# Refining a nanobody against gluconolactonase

The target was gluconolactonase (gnl) from Zymomonas mobilis subsp. mobilis. The nanobody's site on it consisted mostly of loops, with some strand and helix residues.

Target sequence: NGSTIGKITKFSPRLDAILDVSTPIEVIASDIQWSEGPVWVKNGNFLLFSDPPANIMRKWTPDAGVSIFLKPSGHAEPIPAGQFREPGSNGMKVGPDGKIWVADSGTRAIMKVDPVTRQRSVVVDNYKGKRFNSPNDLFFSKSGAVYFTDPPYGLTNLDESDIKEMNYNGVFRLSPDGRLDLIEAGLSRPNGLALSPDETKLYVSNSDRASPNIWVYSLDSNGLPTSRTLLRNFRKEYFDQGLAGLPDGMNIDKQGNLFASAPGGIYIFAPDGECLGLISGNPGQPLSNCCFGEKGQTLFISASHNVVRVRTKTFG

Starting nanobody: QVQLQESGGGLVQPGSSLRLSCAASGFTFSSYWMHWVRQAPGKGPEWVSVISYSGSSTNYATSVKGRFSISRDNPSKTLYLQMNSLRPEDSAVYYCARESGYDRYELGSYTFDYRGQGTQVTVSS

Predicted starting complex, target first:
């Protein structure tokens, strides 16, 4: 009954444990200005996703389809002229407190939203007295620490924004007791991130076409990086093959397989770094982020003007 | 062959209204997000408005929000822009454009694979 898009490509027989390549990529939402930051809310069984340029957070259920959950989702209206290109919310996760934690690009903060009352409150909006740029994505450790990225995508003119206060685009870790650490300041466009299940590795994407990389950071027992290695560079996919997208959002399953947005779609990497497969949209259609939902065997994917889903054999 | 033909421009006084039309042919119109873009003399192109496949989702540049309204009629393959409360700074050639993508990472703007020849709107006292 629903339409489908794209295709799934197998690079390794190891993909067979994760998903069937004949599984449809099913469209569940259309007419989205730009879908981002999906999160499954287990308590209540619904999907939330952001529409950052529209400044709307949207809700989807199988029975009711798409509805507005928050408008505005980010910056209060009216939006200051010339300051924001994406005033809405972006990446989202359910926190240990059961609330929706939000990388809120337009509010320039990590926010949290009560899923029942829909009330918003600030978690953190600055580092050492300087406002964040426009937070994009976040990921929780089991202990309740949150890692998040602060690229300039919400701001008009990006790095050259009149309101940007930091001279870097940071990756941060907020501990459960409120300590905020700047853990990486050298990436030009830090975007998506995820922790391995044993939390020995932090994956971070860099969305810069000059350096379109996914990095792997080794973490010490305090959750802080000690070294990094390159998982994959996507220059060939972007420049030579003309594939849509840049390294963006990511998520991880219980086995440690990484599902990462990059030019061409969502790539699936085994814990050892082998690339197993690729979920692609239609030609020219980027797939920007993803999350597991329902009973853990549905991968929801933000696909530009659409949200899509893919059934998996693995559990998120 | 993809064709987009704008019409409805003209010379008007400030405060007037105009309705622009764009006739589309040579492609499945209802499968594309459509835009209006304008260009004043000596300036670069300025994005004005976007409308989704079905017409249910729209957005506008801050400079025109509340004054302009985009719409479409998929059976007749026509895109519209209703322009109210026109100001001298709205003077430009207006183009309808077919969306080919969105460069969220670098430009923060839509990309277009086709546009029409444009229609001139001049708002003068």
């Amino acid at each position: 009954n629903g339409s489908t898009i794209g295709k799934i490509t197998k690079f390794s027989p190891r993909l067979d444990a994760i998903l069937d390549v004949s599984t449809p990529i099913e469209v569940i939402a259309s007419d989205i200005q730009w879908s981002e930051g999906p999160v499954w809310v287990k308590n209540g069984n619904f999907l939330l996703f952001s529409d950052p340029p529209a400044n709307i957070m949207r809700k989807w259920t199988p029975d009711a389809g798409v509805s507005i959950f928050l408008k505005p989702s980010g910056h209060a209206e009216p939006i200051p002229a010339g300051q924001f290109r994406e005033p809405g919310s972006n990446g989202m996760k359910v926190g240990p407190d059961g609330k929706i934690w939000v990388a809120d690009s337009g509010t320039r903060a990590i926010m949290k939203v009560d899923p029942v009352t829909r009330q918003r409150s600030v978690v953190v909006d600055n580092y050492k007295g300087k406002r964040f740029n426009s937070p994009n994505d976040l990921f929780f450790s089991k202990s309740g620490a949150v890692y998040f990225t602060d690229p300039p995508y919400g701001l008009t003119n990006l790095d050259e924004s009149d309101i940007k206060e930091m001279n870097y685009n940071g990756v941060f870790r907020l501990s459960p007791d409120g300590r905020l650490d700047l853990i990486e300041a050298g990436l030009s466009r830090p975007n998506g991130l995820a922790l391995s299940p044993d939390e020995t590795k932090l994956y971070v994407s860099n969305s810069d076409r000059a350096s379109p990389n996914i990095w792997v950071y080794s973490l010490d027992s305090n959750g802080l990086p000690t070294s990094r290695t390159l998982l994959r560079n996507f220059r060939k996919e972007y420049f030579d093959q003309g594939l849509a997208g840049l390294p963006d959002g990511m998520n991880i399953d219980k086995q440690g397989n990484l599902f990462a947005s990059a030019p061409g779609g969502i790539y699936i990497f085994a814990p050892d770094g082998e690339c197993l497969g690729l979920i692609s949209g239609n030609p020219g259609q980027p797939l920007s982020n993803c999350c597991f939902g329902e009973k853990g065997q549905t991968l929801f994917i933000s696909a530009s003007h659409n949200v899509v889903r893919v059934r998996t054999k693995t559990f998120g | 062959q993809v064709q987009l033909q704008e019409s409805g421009g003209g010379l008007v006084q400030p405060g007037s209204s105009l309705r622009l039309s764009c006739a589309a042919s040579g492609f499945t119109f209802s499968s594309y997000w459509m835009h209006w873009v304008r260009q004043a003399p000596g300036k670069g192109p300025e994005w004005v408005s976007v409308i989704s496949y079905s017409g249910s989702s729209t957005n506008y540049a801050t400079s025109v929000k509340g004054r302009f309204s985009i719409s479409r009629d998929n059976p007749s393959k026509t895109l519209y822009l209703q322009m109210n409360s026109l100001r001298p700074e709205d003077s430009a050639v207006y183009y309808c454009a077919r969306e080919s993508g969105y460069d969220r990472y670098e430009l923060g703007s839509y990309t277009f694979d086709y546009r029409g020849q444009g229609t001139q709107v001049t708002v003068s006292s």

All structures and binding effects described here were computed predictions, not laboratory measurements. Residues are numbered sequentially along each chain, rather than by an antibody scheme.

Initially, the binder's CDR1 and CDR2 loops met target D31, I32 and Q33, while CDR3 reached target W34 and the acidic E36, E86 and D248. Each design was built on the current lead, the best sequence up to that point.

## CDR2 and the flank of CDR3

The first design combined V50Q, Y53N and G108W. Binder V50 had no stable contact, Y53 hydrogen-bonded through its backbone to target D31, and G108 grazed target R85. Predicted binding held steady, so the starting sequence remained the lead. The tryptophan lay against target R85, Y153 and L158, and binder E106 formed a salt bridge with target R209. Hydrogen bonds to target D31, Q33 and R85 were lost, however, perhaps cancelling those gains.

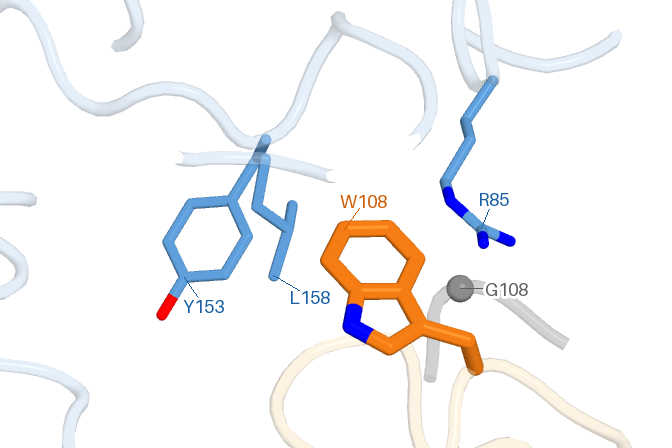
G108W beside target R85, Y153 and L158, with the old residue gray, the new one orange and target residues blue. Only one of the repeated predictions is pictured each time, with dashes for its possible hydrogen bonds; only those that persist from model to model count as bonds in the text.

Next came S31N, E106D, L107S and T111Y. Binder E106 rested on target R209 near the like-charged D208, L107 brushed target R85, and the other two had no lasting contacts. This binder was predicted to engage more tightly and became the current lead. Its D106 and D103 formed salt bridges with target R209, and its K65 with target E77. Better charge pairing may have helped, but no single mutation could be credited.

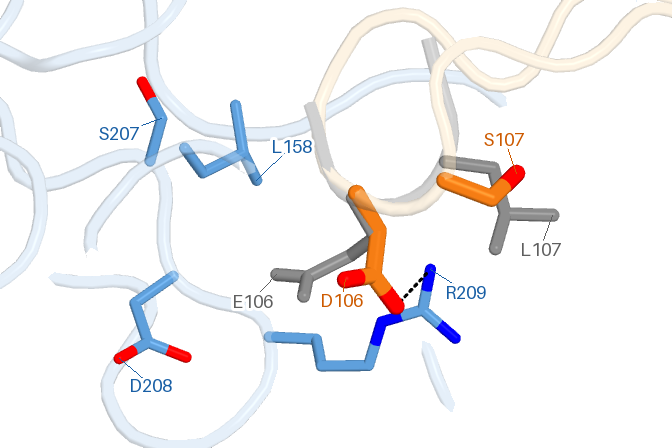
E106D and L107S near target L158, S207, D208 and R209.

## Around target Q33

W33S, N59Y, G108W and Y110H followed. Binder W33 lay against target D31, I32, Q33 and H305. Binder N59 and Y110 hydrogen-bonded to target Q33, N59 also to the backbone of target P53, and G108 skimmed target R85. The prediction flagged a large affinity loss, and the design was dropped. The nanobody could no longer be placed reliably, so its new contacts were uncertain. Changing three partners of target Q33 together may have removed an anchor.

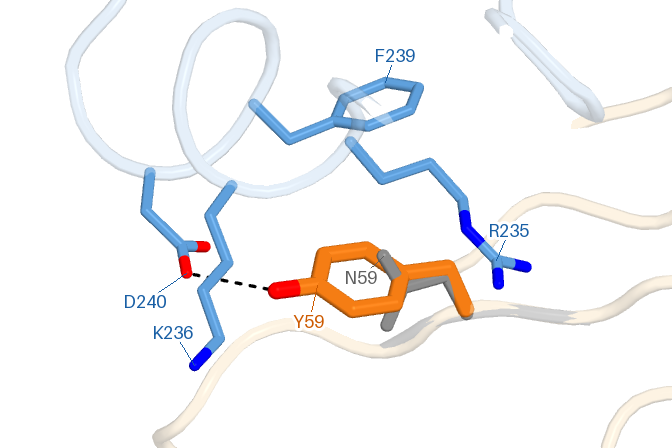
N59Y, with the old binder overlaid on the new pose, near target R235, K236, F239 and D240.

Another design added V50I and G101H while reverting N31S, D106E and Y111T. Binder V50 grazed target Q33 and D106 paired with target R209, while the rest made no stable contact. Modelled binding rose, making this the current lead. Binder I50 now nestled against target Q33, and E106 kept the salt bridge, though D103 lost its own. Isoleucine's extra carbon plausibly improved the fit, but it was never tested alone.

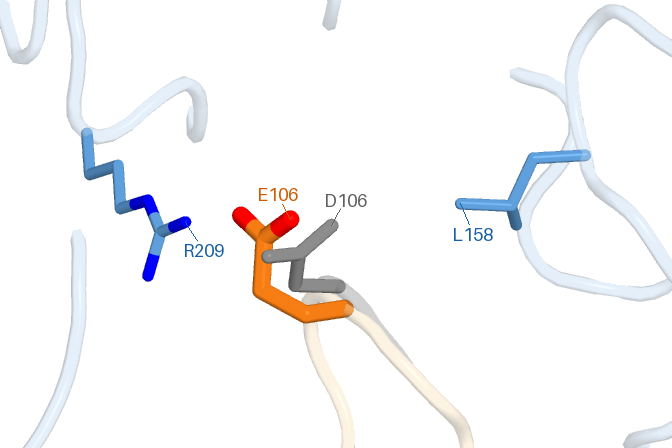
D106E beside target L158 and R209.

S57T, A61E and T111Y were then combined. Of the old residues, only binder S57 had a steady contact, a hydrogen bond to the backbone of target D31. The binder was expected to engage about as tightly as the current lead, which stayed. Threonine's hydroxyl preserved the bond. Added packing against target Q33 and A81 may have offset binder R104's lost salt bridges to target E36 and D248.

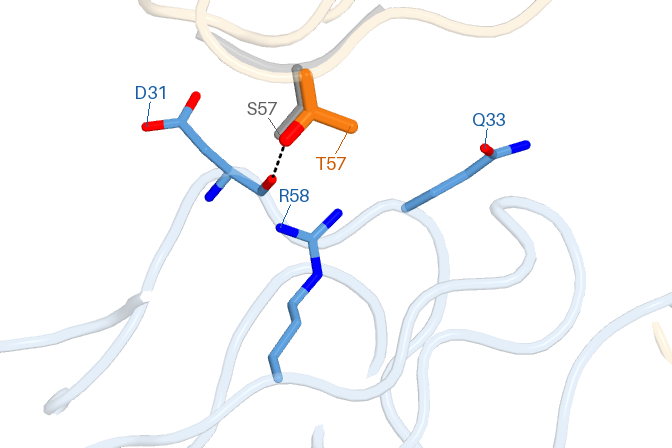
S57T with target D31, Q33 and R58.

W33Y and H101G changed the tryptophan covering target D31, I32, Q33 and H305, and a histidine with no steady partner. A large affinity loss was predicted, and neither mutation was kept. The tyrosine hydrogen-bonded to the backbone of target I32 but stopped packing against I32 and Q33. Binder S57 and K65 also lost their links to the target. The smaller ring seemed the likelier cause, although H101G could have contributed.

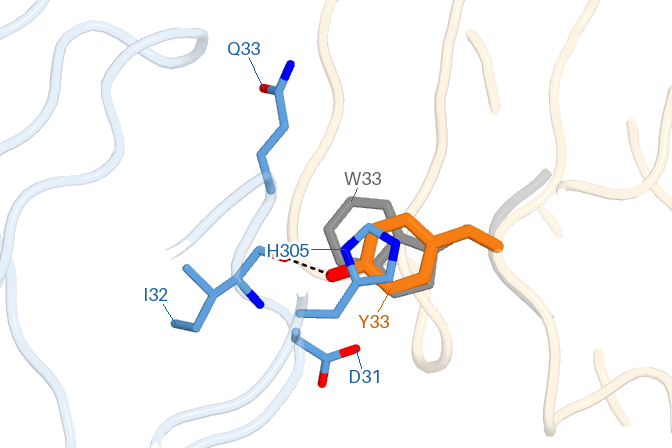
W33Y among target D31, I32, Q33 and H305.

## CDR2 and the neighboring framework

S57T was next tried alone, replacing the serine bonded to the backbone of target D31. Computed binding was essentially unchanged, and the lead stood. The bond persisted and binder R104 added packing against target E86, suggesting that either small hydroxyl side chain served.

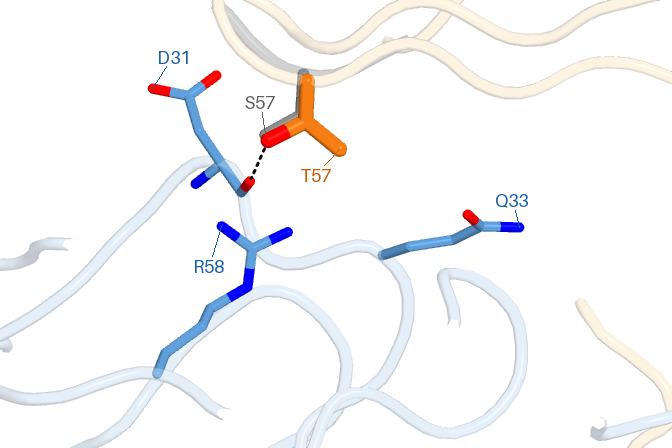
S57T alongside target D31, Q33 and R58.

T62I was paired with H101G. Binder T62, in the framework, lightly touched target I79 and A81, while H101 had no stable contact. This binder was predicted to hold about as tightly as the current lead and was not adopted. Isoleucine settled against both target residues, but the extra hydrophobic contact brought no evident benefit. The tolerance of H101G here pointed further toward W33Y as the cause of the earlier loss.

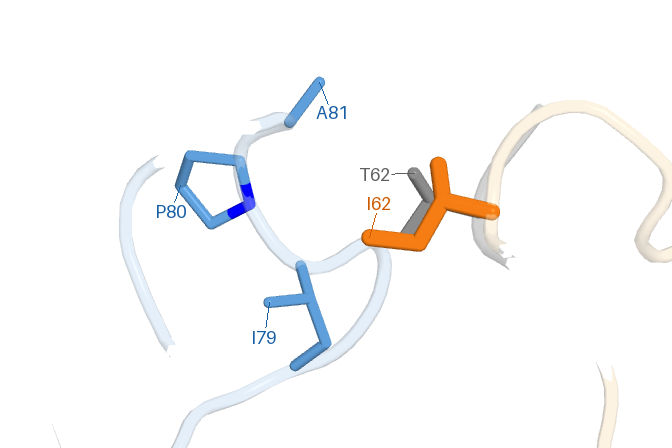
T62I near target I79, P80 and A81.

Y53R was then combined with S57T. Both old residues hydrogen-bonded to target D31, the tyrosine through its own backbone. The prediction flagged a slight affinity gain, and both mutations entered the current lead. Since S57T alone had been neutral, the arginine probably mattered, alone or with the threonine. The contacts were unchanged and did not explain why.

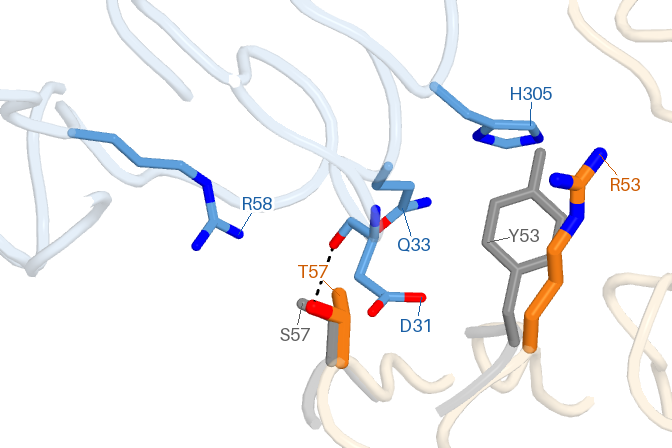
S57T and Y53R with target D31, Q33, R58 and H305.

T57Y and H101S replaced the threonine bonded to the backbone of target D31 and the partnerless histidine. Modelled binding dropped slightly, leaving the lead in place. The tyrosine lay against target D31, Q33 and A54 and hydrogen-bonded to Q33. However, the threonine's bond vanished, as did backbone bonds from binder R53 and S54 to target D31 and binder N59's bond to target P53. The bulky ring may have displaced CDR2, though H101S could share responsibility.

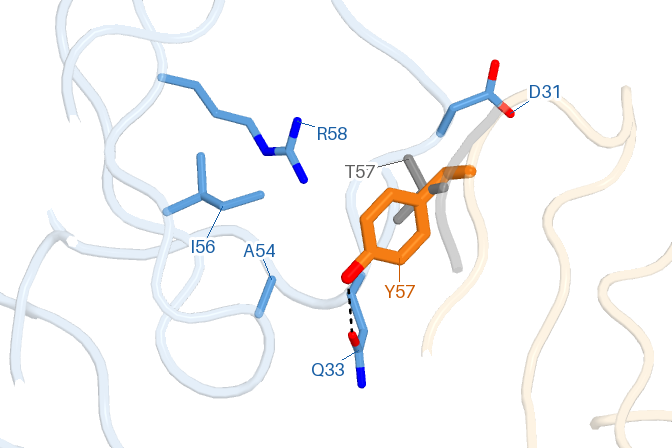
T57Y among target D31, Q33, A54, I56 and R58.

## Peripheral positions and the target's acidic residues

S31N, H101S and T111Y altered three binder residues without steady target contacts. This binder was predicted to engage slightly less tightly than the current lead and was set aside. The new residues also lacked stable contacts, and binder R104 merely added packing against target E86, leaving the dip unexplained.

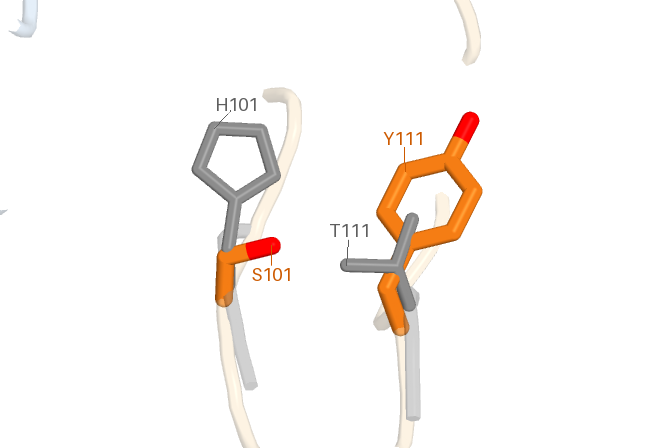
H101S and T111Y, with no target residue close enough to draw.

S54H replaced a serine that hydrogen-bonded to target D31 through both backbone and side chain. The prediction flagged an affinity loss, so serine stayed. Histidine kept the backbone bond and leaned on target D31 but lost the side-chain bond. A small hydroxyl probably suited that carboxylate better, and a new bond from binder T57 to target R58 did not compensate.

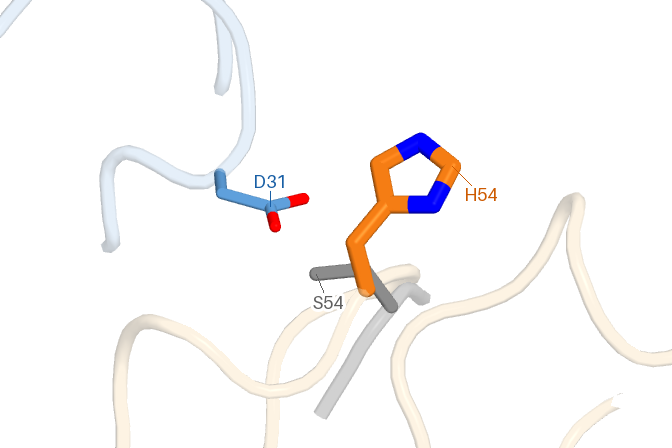
S54H next to target D31.

R104E reversed the charge of an arginine that formed salt bridges with target E36, E86 and D248, lay against target W34 and bonded through its backbone to target R85. Computed binding dropped, and arginine was retained. Glutamate still contacted target W34 and R85 but put negative charge beside target E36 and D248. Attraction had probably turned into repulsion. Binder R53 and S54 also lost their backbone bonds to target D31.

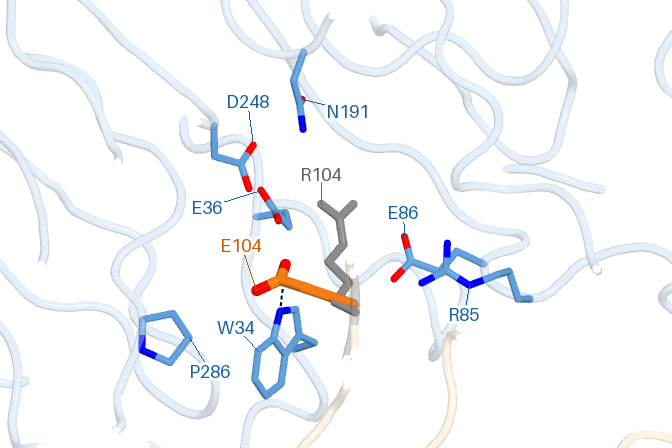
R104E among target W34, E36, R85, E86, N191, D248 and P286.

S31N, H101A and T111Y revisited the three binder positions without stable contacts. This binder was expected to engage about as tightly as the current lead, which remained. Again, none of the three gained a partner. Only position 101 distinguished it from the earlier serine version, suggesting that alanine was slightly better tolerated, for reasons the contacts did not reveal.

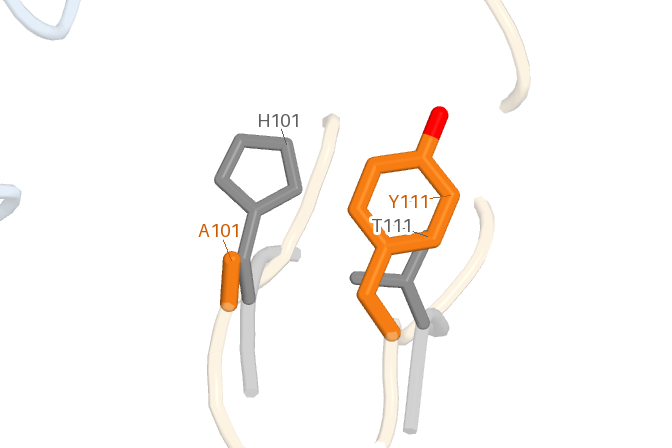
H101A and T111Y, with no target residue near enough to show.

## The whole interface

The best design overall carried V50I, Y53R, S57T, G101H and L107S. It was predicted to bind far better than the starting nanobody, with a confidently modelled interface.

Final nanobody: QVQLQESGGGLVQPGSSLRLSCAASGFTFSSYWMHWVRQAPGKGPEWVSIISRSGSTTNYATSVKGRFSISRDNPSKTLYLQMNSLRPEDSAVYYCARESHYDRYESGSYTFDYRGQGTQVTVSS

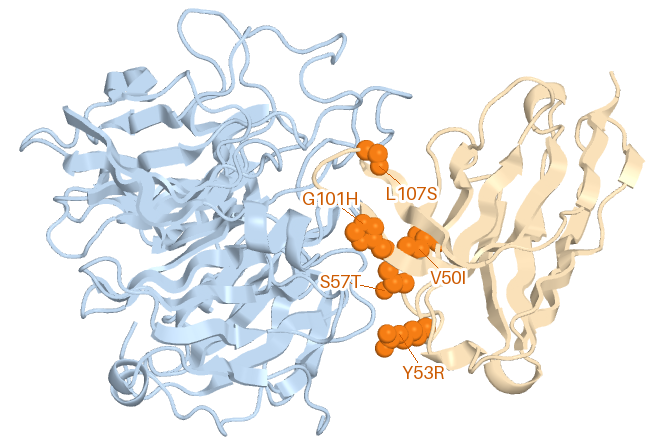
The final complex, with the target pale blue, the binder pale orange and side chains that differ from the start as orange spheres.

The predictions favored preserving two contact regions. Around target D31 to Q33, they preferred a broad tryptophan at binder position 33 and small hydroxyl side chains at 54 and 57. Binder I50 added packing there, while S52, N59 and Y110 supplied hydrogen bonds. At target E36, E86 and D248, they favored the positive charge of binder R104. Its aromatic neighbors Y102 and Y105 also made contacts but were never varied, and either acidic residue at binder 106 could pair with target R209.

The predictions argued against shrinking binder W33, placing bulky rings at 54 or possibly 57, and putting negative charge at 104. Designs with extra hydrophobic packing at binder 62 or 108 showed no predicted gain, so keeping the existing hydrogen bonds and charge pairs appeared more valuable than simply adding contact.